Interviewer: The starting design is a nanobody against an archaeal peptidyl-tRNA hydrolase.

Target: MNSADDEIKFVVVVRKDLGMGVGKIAGQVGHACSTVVWENPDRVANWFKYGNQKKAILKVQSESELIEIIKKAQAYGIITTIIRDAGKTQIEPNTMTCCGFGPDYSTKLDRLTGHLKLL

Nanobody: EVQLVESGGGLVQPGGSLRLSCAASGRTSNIESMAWFRQAPGQEREFVAGIDLLFGNTLYADSVRGRFTNSRDNSKNTLYLQMNSLRAEDTAVYYCAATFTLLSTEEQFRSNMRYWGQGTLVTVSS

Computed backbone of the complex, before any changes:
């Protein structure tokens, strides 16, 4: 199933086009991580045990770009955690701000997000 | 929080139809996936049908495929389960469930539901 070098990671893709400040981005990424842990503890156990909680934080420049990645993730069976803003600051309520993919094997996630740049 | 309230259960003859409804309230904008489960007396709760709320893709357990249809209204706050060609083995309490994660496989639906309704009883008996 796995190669000896295939690691488990969690990928978060952030909408840079929204112009969020550093603290807001950190908070939204934190929401993605805490949500995936809370929703499926068994899944994250392997990420903790074998993956060292490895994370990659990437960026896109539009909602449509992010949605295309989410559609591909669904086709690949990769769990997706969508984070939407509550509407208390800077941007409209329910705006998709970032999305977490996995945790899953790095080779599988790279097929999905390997073309994206680091935040 | 999210609250889910099922309705539409009742007594129906074999071969009949029922339509279940699940009204969602609270933090409904965060819901990304919803599903129907059922539990017969003495049995474990089992997956019936799922839907993602972003793309509208639906998934059905083999036991109900072709007979049940999962759908939602335009407001996206109400999930429906149209049940046709009902059989005695469909007798169960039916539960609506929701989660904030976008899901795509039956195993993911079974493992990732966060919020649950109280259930509505469907009895199929002659």
């Amino acid at each position: 199933m796995n190669s000896a070098d295939d690691e488990i990671k969690f990928v978060v893709v952030v909408r840079k086009d929204l112009g969020m400040g550093v603290g807001k981005i950190a908070g939204q990424v934190g929401h993605a991580c805490s949500t995936v842990v809370w929703e499926n503890p068994d899944r994250v156990a392997n990420w903790f045990k074998y993956g060292n909680q490895k994370k990659a934080i990437l960026k896109v420049q539009s909602e449509s770009e992010l949605i295309e990645i989410i559609k591909k993730a669904q086709a690949y069976g990769i769990i997706t955690t969508i984070i939407r803003d509550a509407g208390k600051t800077q941007i409209e309520p329910n705006t998709m701000t970032c999305c977490g993919f996995g945790p899953d094997y790095s080779t599988k996630l790279d097929r999905l997000t390997g073309h994206l740049k680091l935040l | 929080e999210v609250q889910l309230v099922e309705s539409g259960g009742g007594l129906v003859q074999p071969g009949g139809s029922l339509r279940l409804s699940c009204a969602a309230s609270g933090r409904t904008s965060n819901i990304e996936s919803m599903a129907w489960f059922r539990q017969a007396p003495g049995q474990e709760r089992e997956f019936v049908a799922g839907i993602d709320l972003l793309f509208g893709n639906t998934l059905y357990a083999d036991s109900v495929r072709g007979r049940f249809t999962n759908s939602r209204d335009n407001s996206k706050n109400t999930l429906y389960l149209q049940m046709n060609s009902l059989r005695a083995e469909d007798t169960a309490v039916y539960y609506c469930a929701a989660t904030f994660t976008l899901l795509s496989t039956e195993e993911q639906f079974r493992s990732n539901m966060r919020y649950w309704g109280q259930g509505t009883l469907v009895t199929v008996s002659s």

How does it sit?

Designer: All structures and binding effects here are computed, with no experimental measurements. Numbering runs sequentially along each chain.

The nanobody's CDR3 makes most of the contacts. Its L102 pairs backbone to backbone with target strand residue T80, while L103, S104 and Q108 lie along the target's Q74, G77 and I79. Its T99, N112 and R114 reach the target's W38, E39 and N40. From CDR2, D52 hydrogen-bonds to target Q74, and F55 rests on the same helix. In CDR1, E32 forms a salt bridge with target R84.

Interviewer: What happens with S104→T and R114→D together?

Designer: A large predicted loss, so the start remains the working design. S104 hydrogen-bonds to the backbone of target Q74, and R114 lies against target W38 and E39. The variant has no reliable pose. Threonine's branch might crowd the site, and aspartate might repel E39, but this round cannot separate the two.

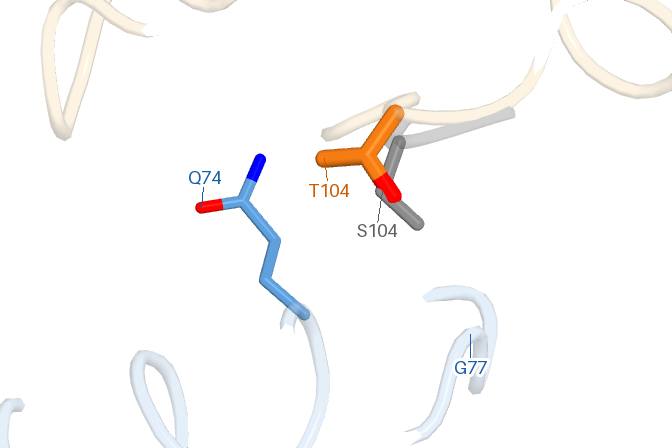
S104→T overlaid on the earlier pose near target Q74 and G77, with the old side chain gray, the new one orange and target residues blue. In every panel, a dashed line is a polar contact in that particular model; a bond that most other predictions lack is treated as absent in the text.

Interviewer: And R114→Y alone?

Designer: It is predicted to weaken binding sharply, and is dropped. No trustworthy pose emerges. Tyrosine might seem a good partner for target W38, but it gives up a flexible, positive side chain beside the acidic E39, which may matter more.

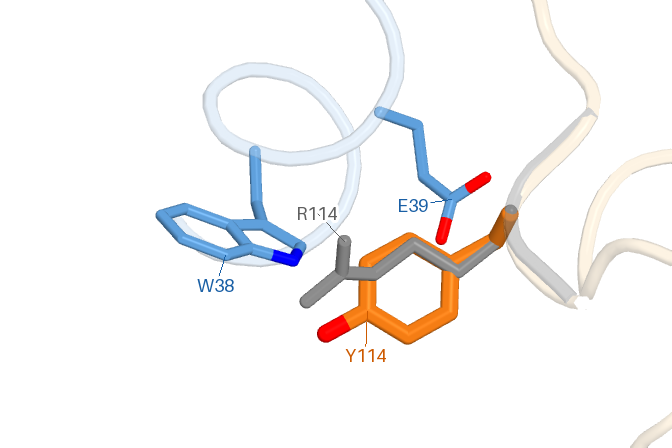
R114→Y overlaid on the earlier pose beside target W38 and E39.

Interviewer: What about S104→D?

Designer: Another large predicted loss, and we keep the serine. The variant's placement is uncertain, but serine sits close against the backbone of target Q74, at the end of a helix. Carbonyl oxygens there would be poor neighbors for a larger, negative side chain.

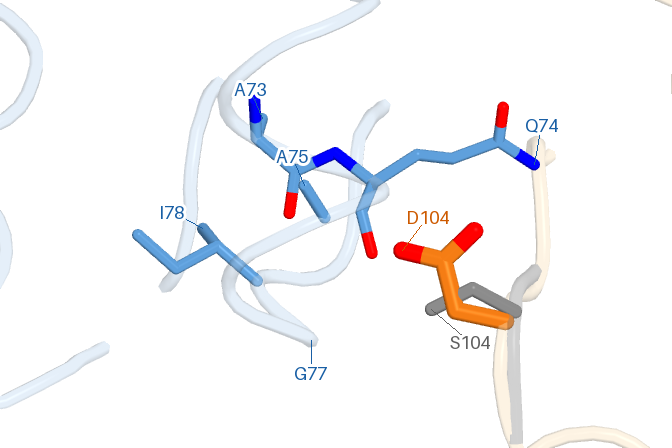
S104→D overlaid on the earlier pose among target A73, Q74, A75, G77 and I78.

Interviewer: Over in CDR1, what does E32→W do?

Designer: It brings a large predicted gain and enters the working design. Glutamate touches target I82 and pairs with R84, whereas tryptophan lies against both. Its broad ring can cover a hydrophobic side chain and stack with arginine, apparently outweighing the lost salt bridge. The nanobody also gains a backbone hydrogen bond from S29 to target R84 and contact between L54 and target I70, though R114 stops packing against target W38.

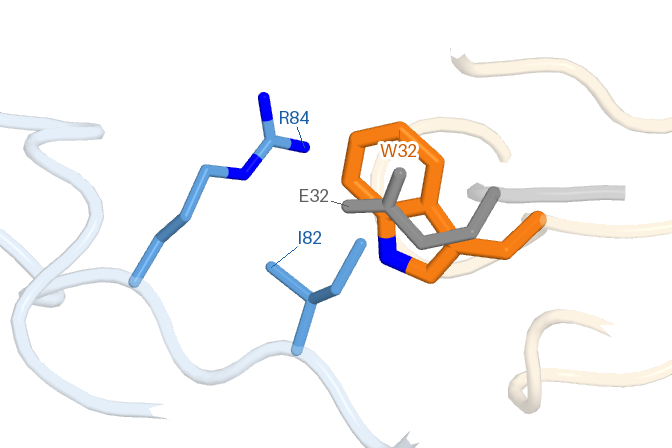
E32→W with target I82 and R84.

Interviewer: How does Y115→S fare?

Designer: Predicted binding is essentially unchanged, so tyrosine stays. In this design it hydrogen-bonds to target E39, while the shorter serine makes no lasting contact. That bond seems dispensable in this setting.

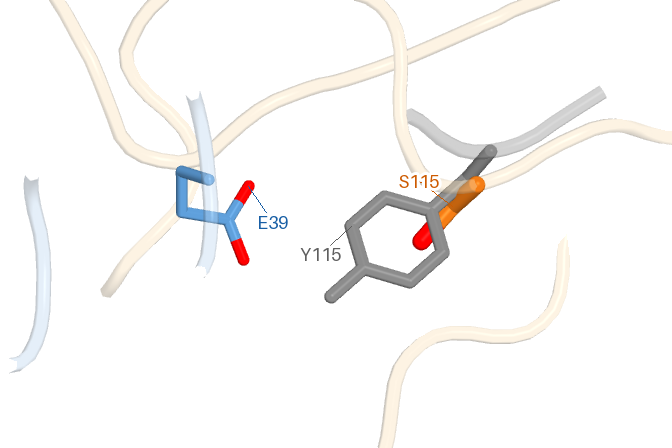
Y115→S near target E39.

Interviewer: Now take T99→I with L102→M.

Designer: The pair is predicted to strengthen binding, and both edits carry forward. Position 99 trades a hydrogen bond to target E39 for packing against it. M102 keeps the backbone pairing with target T80 and contact with Q74, while its side chain reaches I70 instead of T80.

Nearby, the nanobody's N57 gains a hydrogen bond to target Q74 and T101 meets target T81, but L103 and S104 lose their bonds to Q74. Better nonpolar fit could explain the gain, though neither edit can be credited alone.

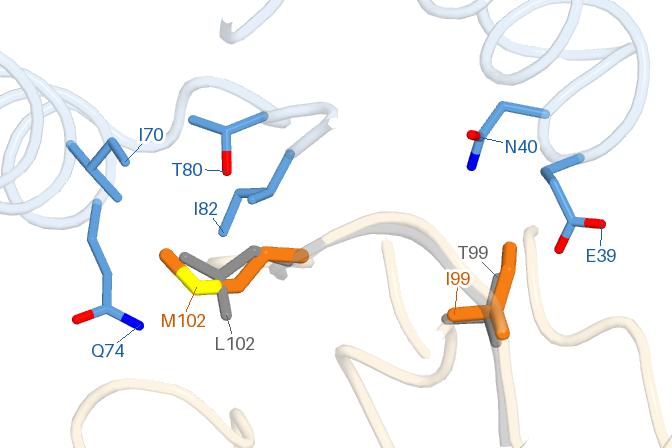
T99→I and L102→M with target E39, N40, I70, Q74, T80 and I82.

Interviewer: Back at position 104, what comes of S104→A?

Designer: A predicted gain, which joins the working design. Serine by now hydrogen-bonds to the backbone of target I78. Alanine gives that up but stays against target Q74 and G77. The nanobody's L103 recovers its backbone bond to Q74 and F55 regains contact there, while N57 loses its bond. Together with the aspartate result, this suggests a tight spot where small size matters more than a polar group.

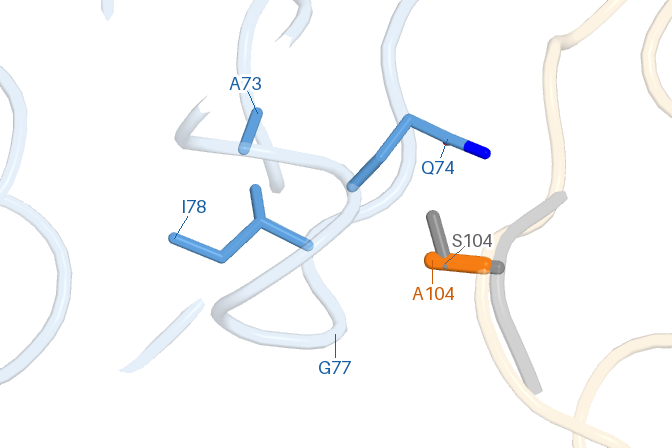
S104→A with target A73, Q74, G77 and I78.

Interviewer: What does N112→G change?

Designer: It makes little predicted difference, and asparagine stays. Its hydrogen bond to target N40 gives way to one between the glycine backbone and target R43. The nanobody's Q108 and S111 also bond to R43, while T101 stops packing against N40. One polar network seems to substitute for another.

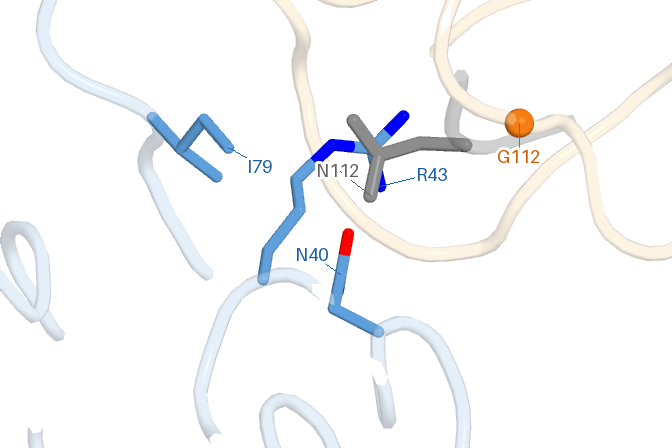
N112→G with target N40, R43 and I79.

Interviewer: And I99→P?

Designer: Predicted binding holds level, and isoleucine is retained. Proline only grazes target E39, where isoleucine sits against it. The nanobody's T101 moves its hydrogen bonding from target N40 to E39, and F100 meets target W38, while R114 loses its bond to the W38 backbone. These shifts may roughly cancel.

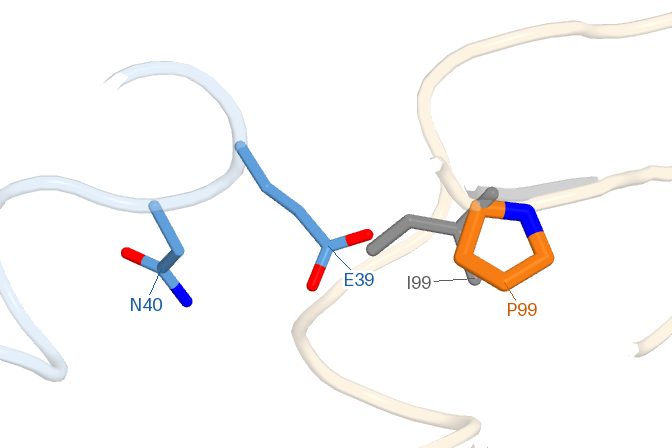
I99→P with target E39 and N40.

Interviewer: What about R114→M?

Designer: That gives a large predicted loss and is set aside. Methionine lies against target W38 and E39, but lacks arginine's hydrogen bond to the W38 backbone. The neighboring Y115 also loses its hold on E39. As with tyrosine at 114, nonpolar surface seems no substitute for arginine's charge and hydrogen-bond donors.

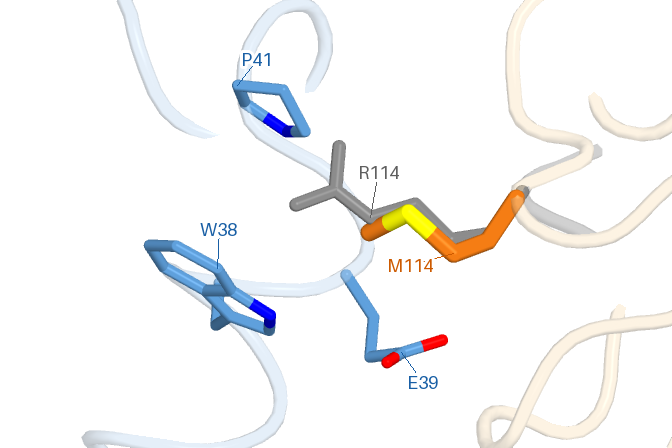
R114→M with target W38, E39 and P41.

Interviewer: Suppose S29→P comes with M102→L.

Designer: There is no clear predicted gain or loss, so neither is adopted. Proline keeps the backbone bond to target R84, and leucine keeps the pairing with target T80, packing against it as well as Q74. The nanobody's E107 adds a salt bridge to target R43. Both main-chain contacts survive, which may be why the pair is tolerated.

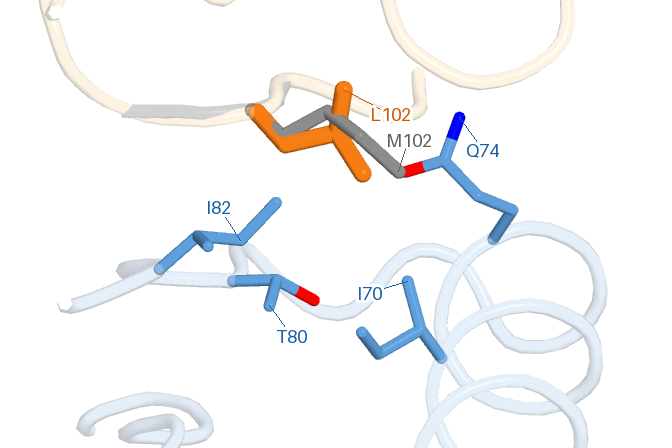
M102→L with target I70, Q74, T80 and I82.

Interviewer: What does I99→R do?

Designer: It is predicted to weaken binding, so isoleucine remains. Arginine keeps the packing on target E39 and adds a salt bridge, plus hydrogen bonds to the E39 backbone and to N40. However, the nanobody's T101 and N112 both lose their bonds to N40. The long side chain may displace an existing network, and pulling its charge out of water has a cost.

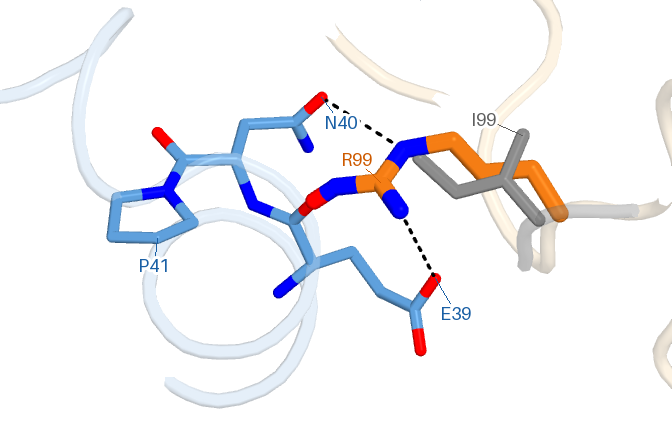
I99→R with target E39, N40 and P41.

Interviewer: How about F109→Y?

Designer: The prediction hardly moves, and phenylalanine stays. Neither ring contacts the target consistently, so the added hydroxyl has no evident partner there. A salt bridge from the nanobody's E107 to target R43 appears again, without a clear benefit.

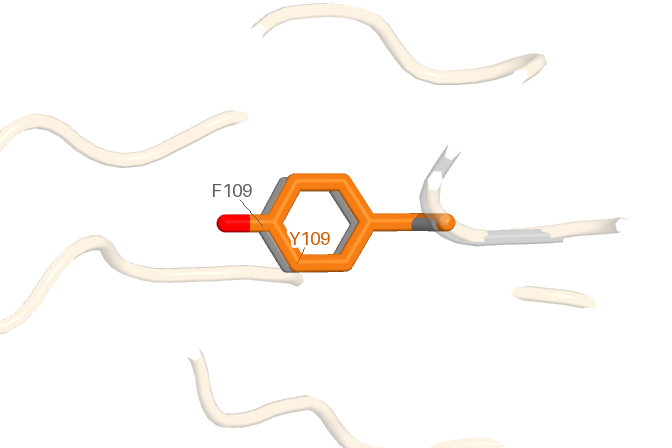
F109→Y, with no target residue close enough to be drawn.

Interviewer: And S29→T?

Designer: It is neutral for predicted binding and is not kept. Serine's backbone hydrogen-bonds to target R84, while threonine has no persistent contact. That bond apparently contributes little.

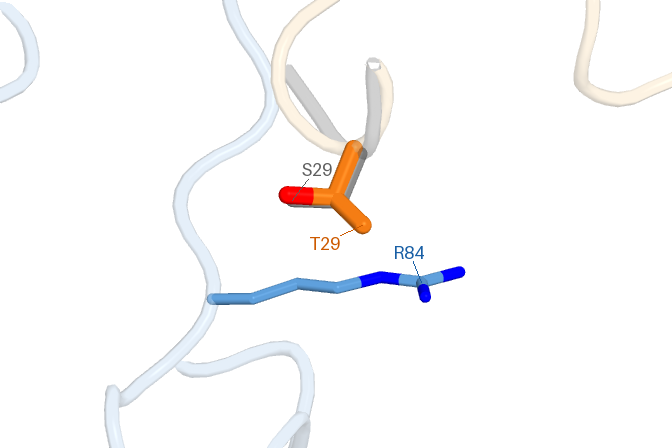
S29→T near target R84.

Interviewer: In CDR2, what follows from F55→R?

Designer: Binding is predicted to weaken greatly, so phenylalanine stays. Its ring spans I67, I70, K71 and Q74 on the target helix. Arginine leaves both isoleucines and puts a positive charge near K71. It hydrogen-bonds to Q74, as does the nanobody's N57, but L103 loses its own bond there. Lost hydrophobic cover and charge repulsion probably both contribute.

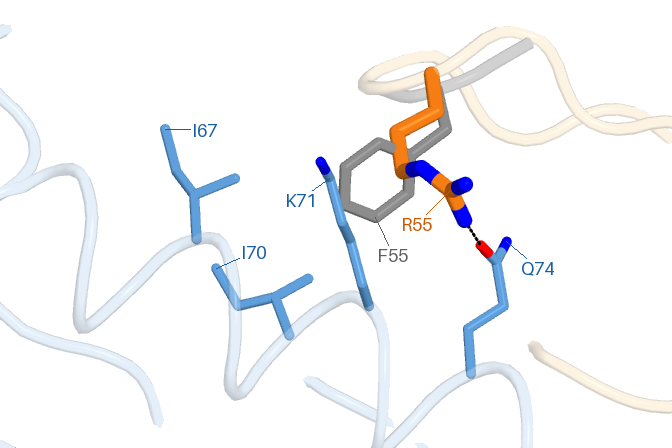
F55→R with target I67, I70, K71 and Q74.

Interviewer: What about S29→A?

Designer: No appreciable predicted change, and we stay with serine. Like threonine, alanine loses the backbone bond to target R84, supporting the idea that this position is permissive.

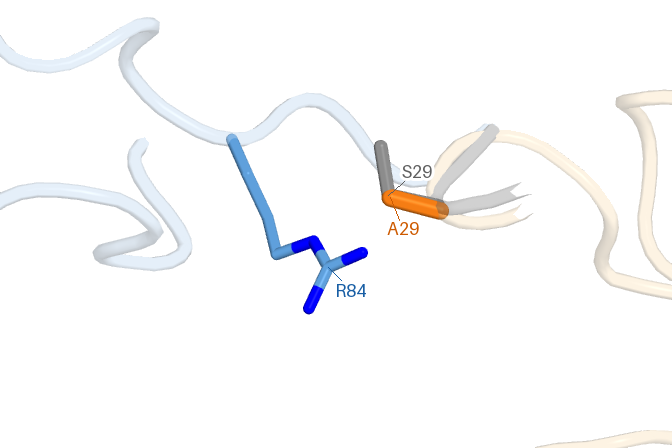
S29→A near target R84.

Interviewer: How does Y115→S fare on the current working design?

Designer: This time it is a large predicted loss, and tyrosine is kept. Here the tyrosine both hydrogen-bonds to target E39 and packs against it, and the serine variant has no dependable pose. The design has since acquired I99, M102 and A104, so it may lean more on Y115, although the contacts do not fully explain the difference. An edit tolerated in one background can be costly in another.

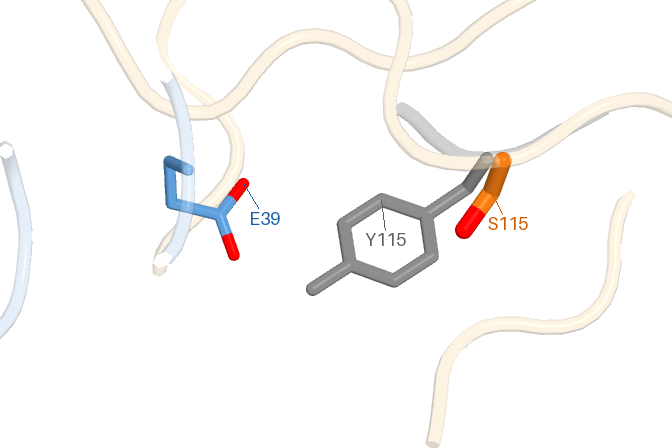
Y115→S overlaid on the earlier pose near target E39.

Interviewer: And L103→D?

Designer: It is predicted to weaken binding severely, leaving the working design as it is. Leucine rests on target I79 while its backbone bonds to Q74. No convincing pose is found with aspartate, plausibly because a short, charged side chain suits that hydrophobic contact poorly.

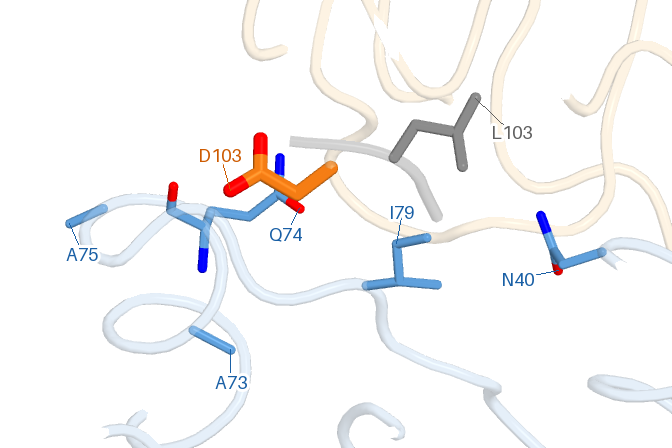
L103→D overlaid on the earlier pose among target N40, A73, Q74, A75 and I79.

Interviewer: Which design comes out best overall?

Designer: The one carrying E32→W, T99→I, L102→M and S104→A. It shows a large predicted gain over the start, and its interface is modelled with confidence.

Final sequence: EVQLVESGGGLVQPGGSLRLSCAASGRTSNIWSMAWFRQAPGQEREFVAGIDLLFGNTLYADSVRGRFTNSRDNSKNTLYLQMNSLRAEDTAVYYCAAIFTMLATEEQFRSNMRYWGQGTLVTVSS

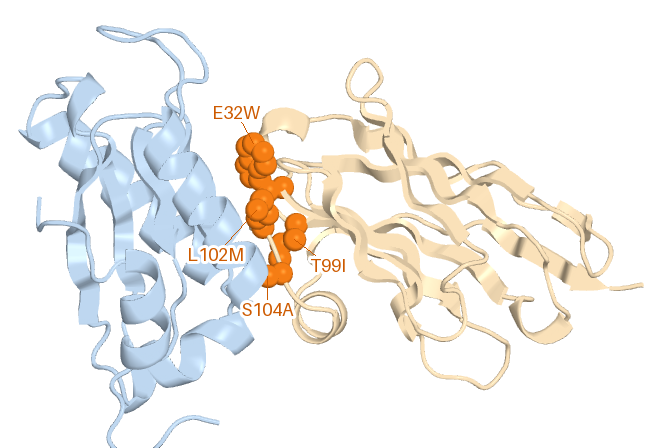
The whole final complex, with the target pale blue, the nanobody pale orange and side chains that differ from the start as orange spheres.

Interviewer: So what does this target want from a binder?

Designer: The predictions favor hydrophobic cover in three places: W32 over target I82 and R84, F55 over the helix around target I70, and L103 on target I79. Position 102 pairs its backbone with target T80, and either methionine or leucine appears workable. Position 104, against target Q74 and G77, does best with a small alanine.

Around target W38 and E39, they favor keeping R114 and Y115, with a compact, uncharged residue at 99 that leaves the polar network room. Nanobody positions 29, 109 and 112 tolerate the changes tried.

They disfavor aspartate at 103 or 104, a positive charge at 55 beside target K71, and arginine at 99, even though it forms a salt bridge.